The starting design is a 91-residue minibinder that rests two helices against an antibiotic biosynthesis monooxygenase from Nocardiaceae.

Target sequence: MIAVIAELTIQEGKGADFESVFADLAAQIALHEPGNKQYQLVRSKAEPTSYRIFELYDDAAALELHGKSEHFRAAGQRLAPLLAAAPKIDYFEAV

Starting design: GNRLLTPKEIDEIAEEVAERLAKKWGERGMPEYEVFFFALYMLFYLFKKEGPADAVIEVLRQKAEEAKGDPITEQFYLDFAELAKEVAAKY

Here is the predicted structure of the unmutated complex.
Amino acid sequence: MIAVIAELTIQEGKGADFESVFADLAAQIALHEPGNKQYQLVRSKAEPTSYRIFELYDDAAALELHGKSEHFRAAGQRLAPLLAAAPKIDYFEAV
Amino acid sequence: GNRLLTPKEIDEIAEEVAERLAKKWGERGMPEYEVFFFALYMLFYLFKKEGPADAVIEVLRQKAEEAKGDPITEQFYLDFAELAKEVAAKY
Repeated sequence: MIAVIAELTIQEGKGADFESVFADLAAQIALHEPGNKQYQLVRSKAEPTSYRIFELYDDAAALELHGKSEHFRAAGQRLAPLLAAAPKIDYFEAV
Repeated sequence: GNRLLTPKEIDEIAEEVAERLAKKWGERGMPEYEVFFFALYMLFYLFKKEGPADAVIEVLRQKAEEAKGDPITEQFYLDFAELAKEVAAKY
């Protein structure tokens, strides 16, 4: 099982728009990605423009399906104008 | 090129560049999905921030320059910039 932590920094005042993009994306993942086991958005209490997404996938094939999905790429396009910085993505093996 | 690309064009360029970069660097032992997602996110971000493909390519080349002293990272960004140039030239 592969874990992912995505760090996203959102432009000030754009948090609600970002959270809406995430909600739409999460709904599509739940519907179309049986290999995704977790897709949770969190917001930093100390720095409200700073977000993390905690993700779990069965394997590399599940991650490939996620990255190639229309719903993920469409969400990426909606997300891009909301970002204040390049996303940072870290990968982990679930133990 | 110097023109602004449509969201569809950006999606097509980003997917092809990310896929080709991931395959090239997967042969060097990097997980293909890590390369794919990094390249895809970076291009979505850079196209939005910079606009035209020439400006995006220039940023990627600058990242290679900033990586001097780390030949693996330098070569990664050189490959990334060259693939972005090759793919964007189709549009």

Helix 2 of the binder supplies most of the interface. Its Y33, F37 and Y41 cover a largely hydrophobic surface formed by the target's helical residues L63 and F72 and strand residues I2, I89 and Y91. Farther along, binder F44, Y45 and K48 follow the target from R73 to the loop around A86. Helix 1 adds polar contacts, with binder D11 and E15 pairing with target R73, and binder E19 with target K68.

All structures here, and every gain, loss or lack of change, are computed rather than measured. Each variant is made from the working design, the best one so far, and compared with it.

## Variant 1: D11->Q and K48->A

Binder D11 forms a salt bridge with target R73, while binder K48 lies against target A80 and P81. With D11->Q and K48->A, the design is predicted to bind worse. It cannot be placed reliably on the target, so its contacts are unknown. Losing the salt bridge may contribute, but the two mutations cannot be separated here.

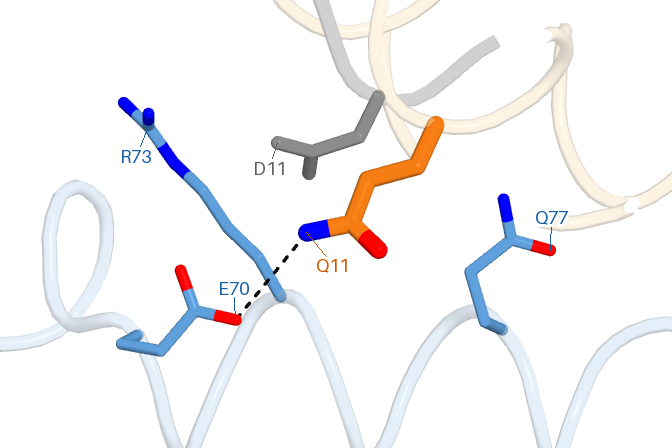
The binder's D11->Q mutation, with the old side chain in gray, the new one in orange, and target E70, R73 and Q77 in blue. Each close-up shows one of several predicted models, with close polar atoms joined by dashes; the text follows the consensus of the predictions, so the two can differ.

## Variant 2: Y45->M

Y45->M puts a flexible side chain in place of the binder ring that covers target L83, A85 and A86. Predicted binding is about the same, and the mutation is not kept. The binder settles into a different pose, where M45 has no consistent partner, so this result says little about how methionine would suit the original site.

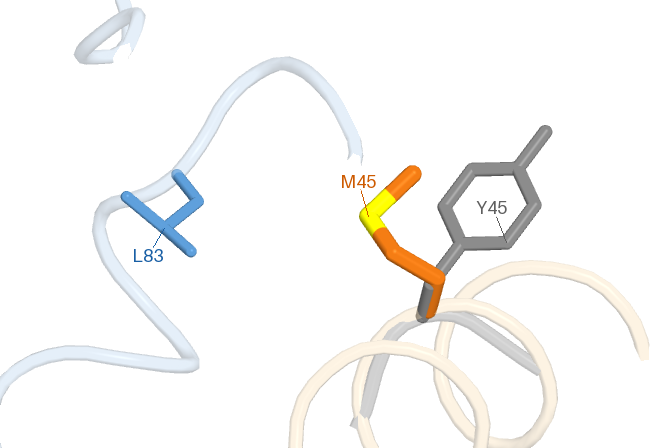
Binder Y45->M near target L83, with the old binder laid onto the new pose.

## Variant 3: Y33->E and Y45->F

Y33->E puts a charge where the binder touches target I2, A60, L63 and Y91, and Y45->F removes a hydroxyl beside the target's L83 to A86 loop. The variant is expected to be a weaker binder. Its placement is uncertain, though a carboxylate among mostly nonpolar neighbours is one plausible cost.

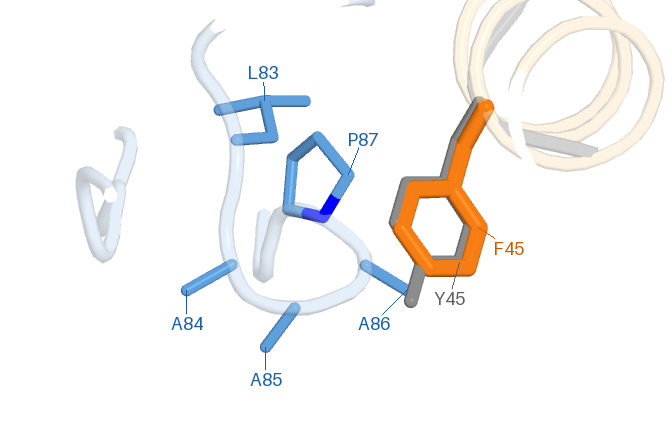
Binder Y45->F beside target residues L83 to P87.

## Variant 4: F37->L and K48->R

Binder F37 sits among target L63, H66, G67 and F72, and binder K48 meets target A80 and P81. The combination of F37->L and K48->R is inferior by the score. No dependable pose emerges to explain why, but preserving hydrophobicity at one site and charge at the other is evidently not enough.

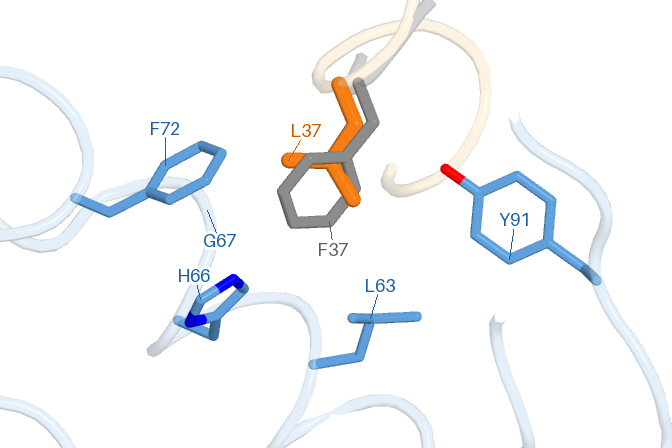
Binder F37->L among target L63, H66, G67, F72 and Y91.

## Variant 5: I10->Q and Y33->R

I10->Q changes a binder residue that only grazes target Q77, while Y33->R replaces the ring lying on target I2, A60, L63 and Y91. This design is predicted to bind much worse, and its position on the target is unresolved. Arginine may be a poor substitute on that nonpolar patch, although the glutamine could share the blame.

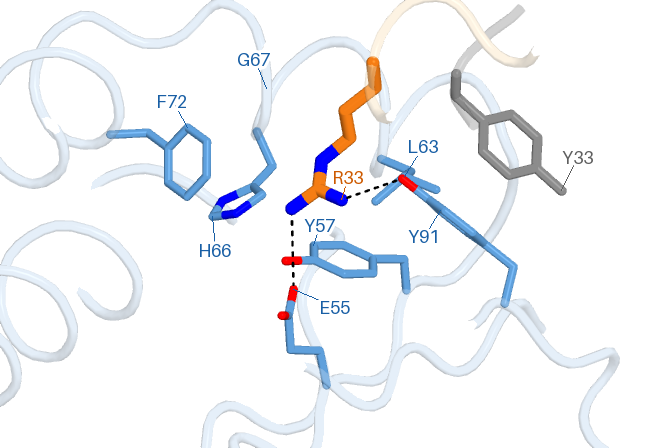
Binder Y33->R with target residues including E55, Y57, L63 and Y91.

## Variant 6: D11->A and Y33->F

D11->A removes a binder carboxylate paired with target R73, and Y33->F takes the hydroxyl from the ring beside target L63 and Y91. The modelled interaction gets weaker, leaving no trustworthy contacts to inspect. As in variant 1, the lost salt bridge is a suspect, but again a second mutation accompanies it.

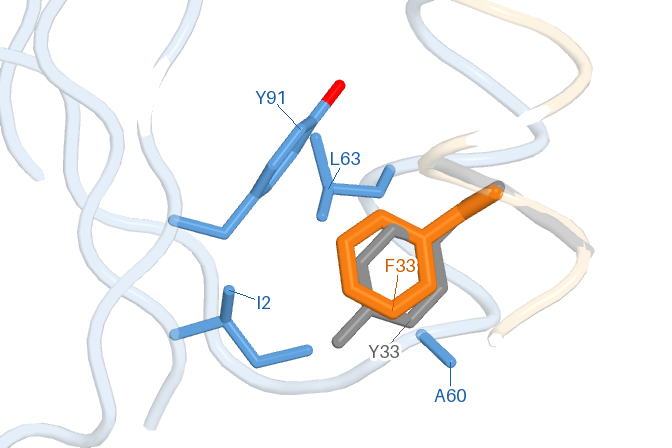
Binder Y33->F near target I2, A60, L63 and Y91, with the variant laid onto the earlier design's pose.

## Variant 7: E19->I and F37->Q

Binder E19 pairs with target K68, and binder F37 fills the space by target L63, H66, G67 and F72. After E19->I and F37->Q, the modelled interface deteriorates. The pose is too uncertain to show whether the missing charge or the missing ring matters more. The starting sequence remains the working design.

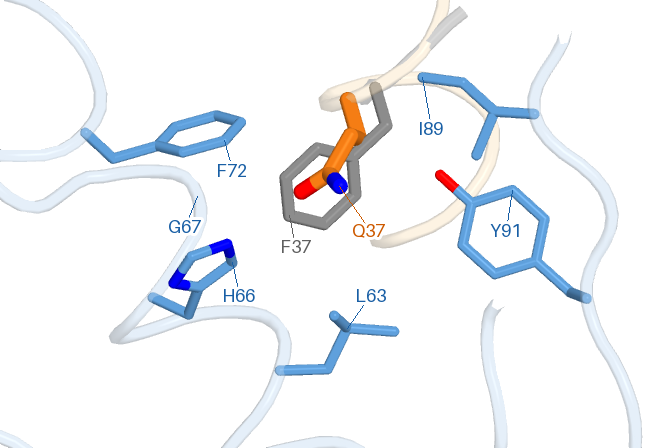
Binder F37->Q among target L63, H66, G67, F72, I89 and Y91.

## Variant 8: F37->H and Y41->I

F37->H and Y41->I alter two binder residues one helical turn apart. Both touch target F72, the first also meeting target L63, H66 and G67, and the second target P87 and I89. The variant is expected to be a much stronger binder and becomes the working design.

Binder H37 retains target L63 and F72 as neighbours and hydrogen-bonds to target Y91, while binder I41 keeps the tyrosine's partners. Binder E34 and F38 gain backbone hydrogen bonds to target Y91, and binder I10 settles against target Q77. Some packing is lost, between binder D11 and target R73 and between binder Y33 and target Y91. The smaller side chains probably let helix 2 fit more closely against the target strand, but the credit belongs to the pair.

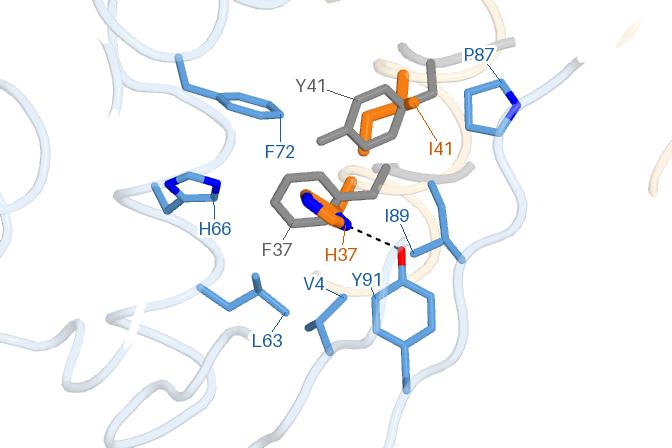
Binder F37->H and Y41->I with target residues including L63, F72, P87, I89 and Y91.

## Variant 9: I10->V and M42->Q

I10->V shortens the binder side chain on target Q77, and M42->Q makes the one on target A86 polar. The modelled interaction is essentially unchanged, and neither mutation is kept. Binder V10 only brushes its partner, while binder Q42 hydrogen-bonds to the backbone of target P87. That gain may be offset, since binder Y45 loses a hydrogen bond to the target's A86 backbone and binder K48 loses packing against target Q77.

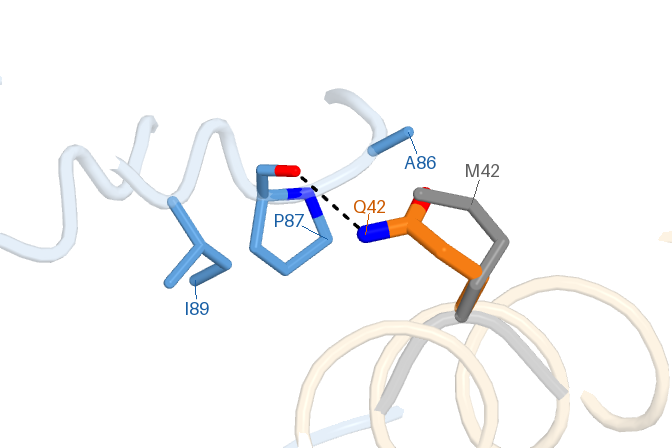
Binder M42->Q beside target A86, P87 and I89.

## Variant 10: I10->E

I10->E alone puts a charge where the binder leans on target Q77. The variant is about level by the score and is set aside. Binder E10 scarcely reaches that glutamine, and binder F44 and K48 also lose their packing against it. Close packing around target Q77 therefore seems to contribute little.

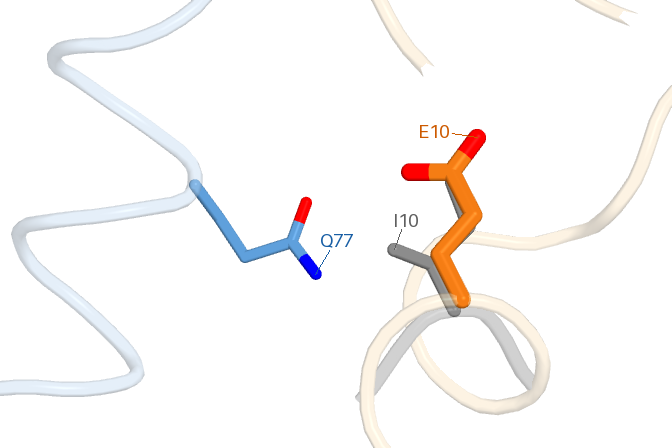
Binder I10->E beside target Q77.

## Variant 11: E15->M

Binder E15 lies along target R73 and forms a salt bridge with it. With E15->M the modelled interface improves, and the mutation is carried forward. Methionine still rests on the arginine, and binder D11 regains its packing there. Arginine offers a hydrocarbon stem as well as a charge, and covering it may be worth more than an exposed ion pair, especially with binder D11 available to balance the charge.

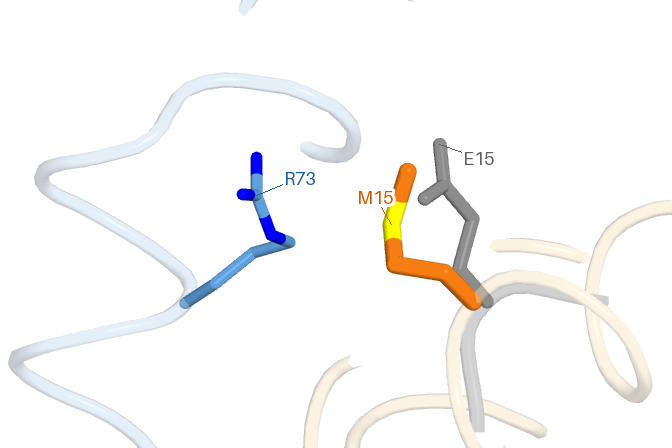
Binder E15->M beside target R73.

## Variant 12: M15->Y and K48->A

M15->Y enlarges the binder residue on target R73. K48->A trims a binder side chain that hydrogen-bonds to target Q77 and touches target A80 and P81. The result is predicted to bind better, and both mutations enter the working design.

Binder Y15 spans target K68 and R73, binder A48 still meets target A80 and P81, and binder E34 gains contact with target L63. A broad ring plausibly suits the two long, positively charged side chains, although this variant does not isolate its effect.

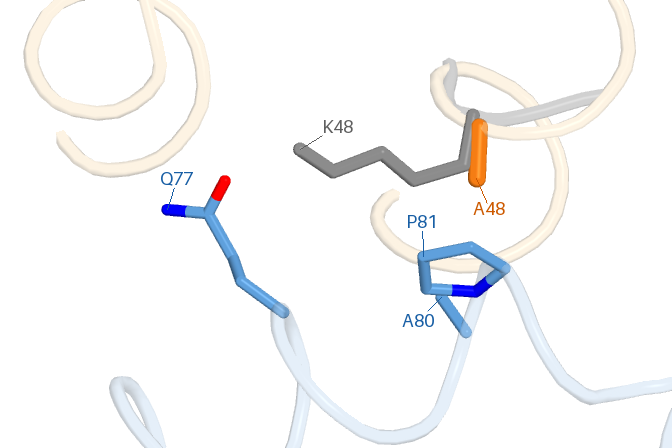
Binder K48->A near target Q77, A80 and P81.

## Variant 13: P7->S and H37->V

P7->S changes a binder residue whose backbone bonds to target Q77, and H37->V removes the ring between target L63, F72 and Y91. The modelled interaction gets weaker. Serine preserves the backbone bond, but valine reaches only target F72 and cannot hydrogen-bond to target Y91. Binder Y33 also trades its contacts with target E64 for one with target Y91. Loss of the histidine is the likelier cause.

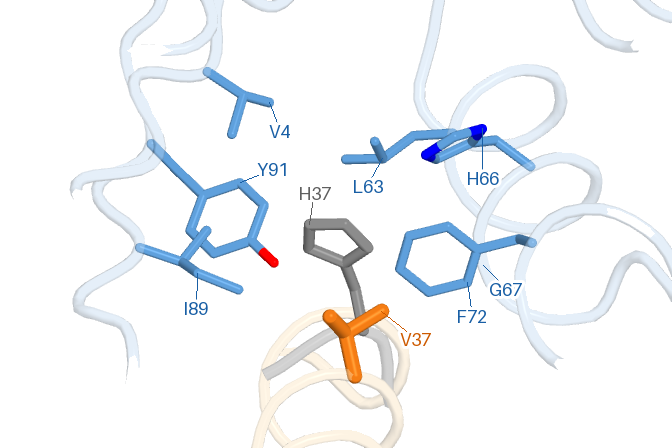
Binder H37->V with target residues including L63, F72 and Y91.

## Variant 14: L40->R and Y45->W

Binder L40 touches target F72 and R73, while binder Y45 covers the target's L83 to P87 loop and hydrogen-bonds to its A86 backbone. With L40->R and Y45->W, the modelled interface deteriorates sharply.

Binder R40 bonds to the backbone of target G67 but leaves target F72, and binder Y15 loses contact with target R73. Tryptophan covers the loop without the hydrogen bond. A positive charge beside target R73 and the lost loop bond could both be costly.

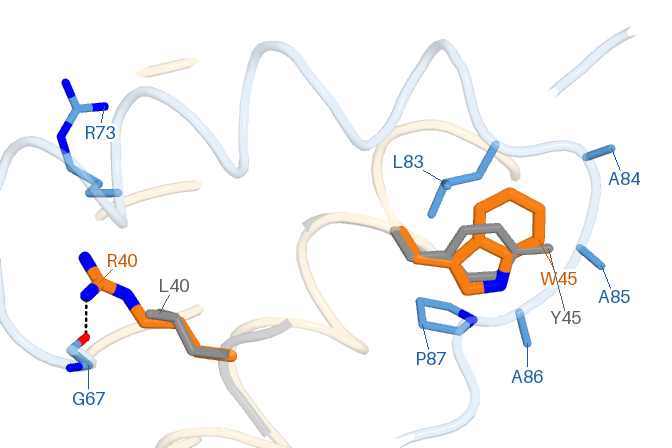
Binder Y45->W and L40->R with target G67, R73 and L83 to P87.

## Variant 15: D11->P and Y33->R

D11->P removes the binder's salt bridge to target R73. Y33->R replaces a ring that now rests on target A60 and E64 and hydrogen-bonds to the latter. The variant is inferior by the score, even though binder R33 forms a salt bridge with target E64. Binder P11 touches target R73 and Q77, but it offers no charge and may distort helix 1.

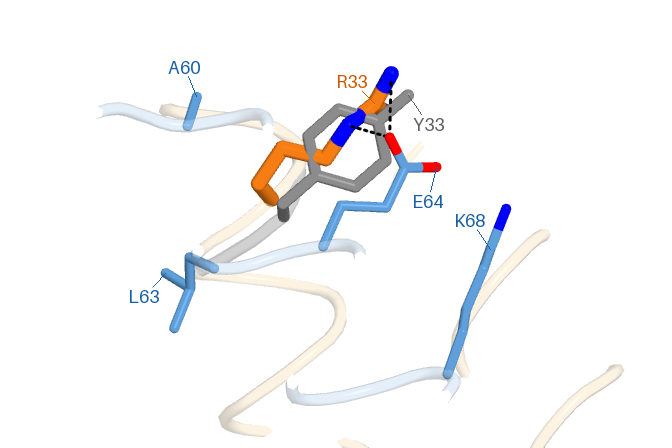
Binder Y33->R near target A60, L63, E64 and K68.

## Variant 16: Y15->E

Y15->E restores the original glutamate where the binder's tyrosine spans target K68 and R73. This design is expected to be a weaker binder. The salt bridge to target R73 returns, but this position no longer touches target K68, and binder Y33 loses its hydrogen bond to target E64. Together with variant 11, this suggests that position 15 benefits more from packing than from charge pairing.

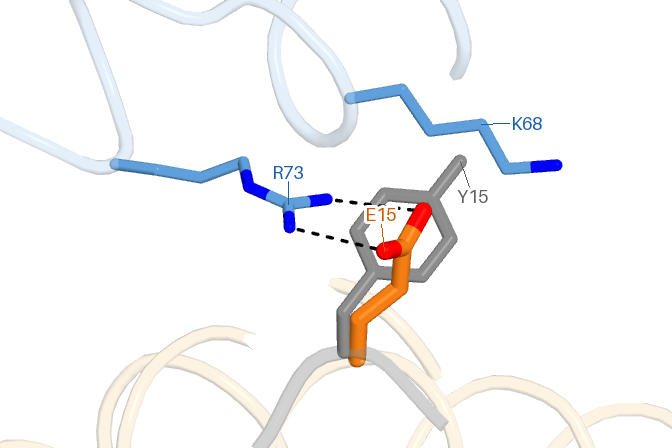
Binder Y15->E beside target K68 and R73.

## Variant 17: E34->F and A48->Q

Binder E34 touches target L63 and Y91, with a backbone hydrogen bond to the latter, and binder A48 faces target A80 and P81. With E34->F and A48->Q, the design is predicted to bind far worse.

Both new residues keep those contacts, and phenylalanine adds target I2. Elsewhere, binder F38 loses packing against target Y91, binder Y33 its hydrogen bond to target E64, and binder I10 its contact with target Q77. Extra bulk may shift the binder, though the contacts do not fully explain so large a drop.

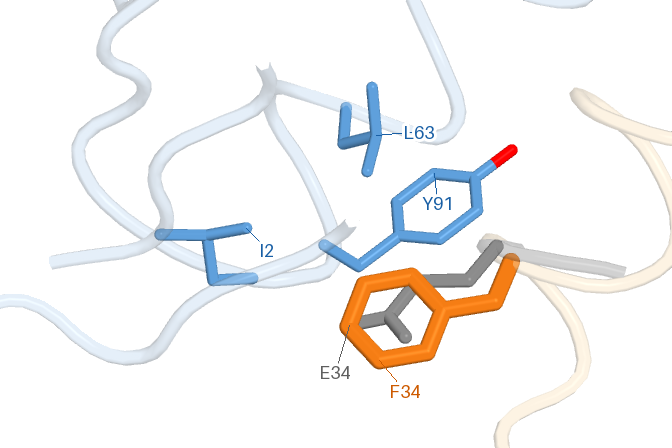
Binder E34->F near target I2, L63 and Y91.

## The resulting design

The best design is variant 12, which carries E15->Y, F37->H, Y41->I and K48->A relative to the start. It is predicted to bind far better than the starting design, and its interface is modelled with confidence.

Final sequence: GNRLLTPKEIDEIAYEVAERLAKKWGERGMPEYEVFHFALIMLFYLFAKEGPADAVIEVLRQKAEEAKGDPITEQFYLDFAELAKEVAAKY

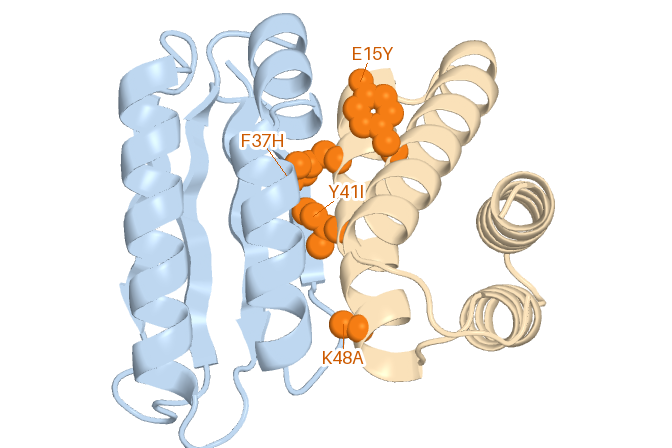
The whole final complex, with the target in pale blue, the binder in pale orange and the side chains that differ from the start as orange spheres.

The predictions favor a binder whose helix 2 fits closely over target L63, F72, I89 and Y91. The largest gain comes from pairing a hydrogen-bonding histidine at binder position 37 with a compact hydrophobic isoleucine at 41. Around them, the favored binder keeps Y33 against target E64, L40 against target F72, F44 along target R73 to Q77, and Y45 bonded to the target loop, while alanine suffices at 48. On helix 1, the predictions prefer tyrosine or methionine to glutamate at 15, with D11 retained opposite target R73, and position 10 is tolerant.

They argue against leucine, glutamine or valine at binder position 37, a charge at 33, loss of the acid at 11, arginine at 40 with tryptophan at 45, and phenylalanine at 34 with glutamine at 48. All of these cautions rest on paired mutations, so the cost of each single change remains uncertain.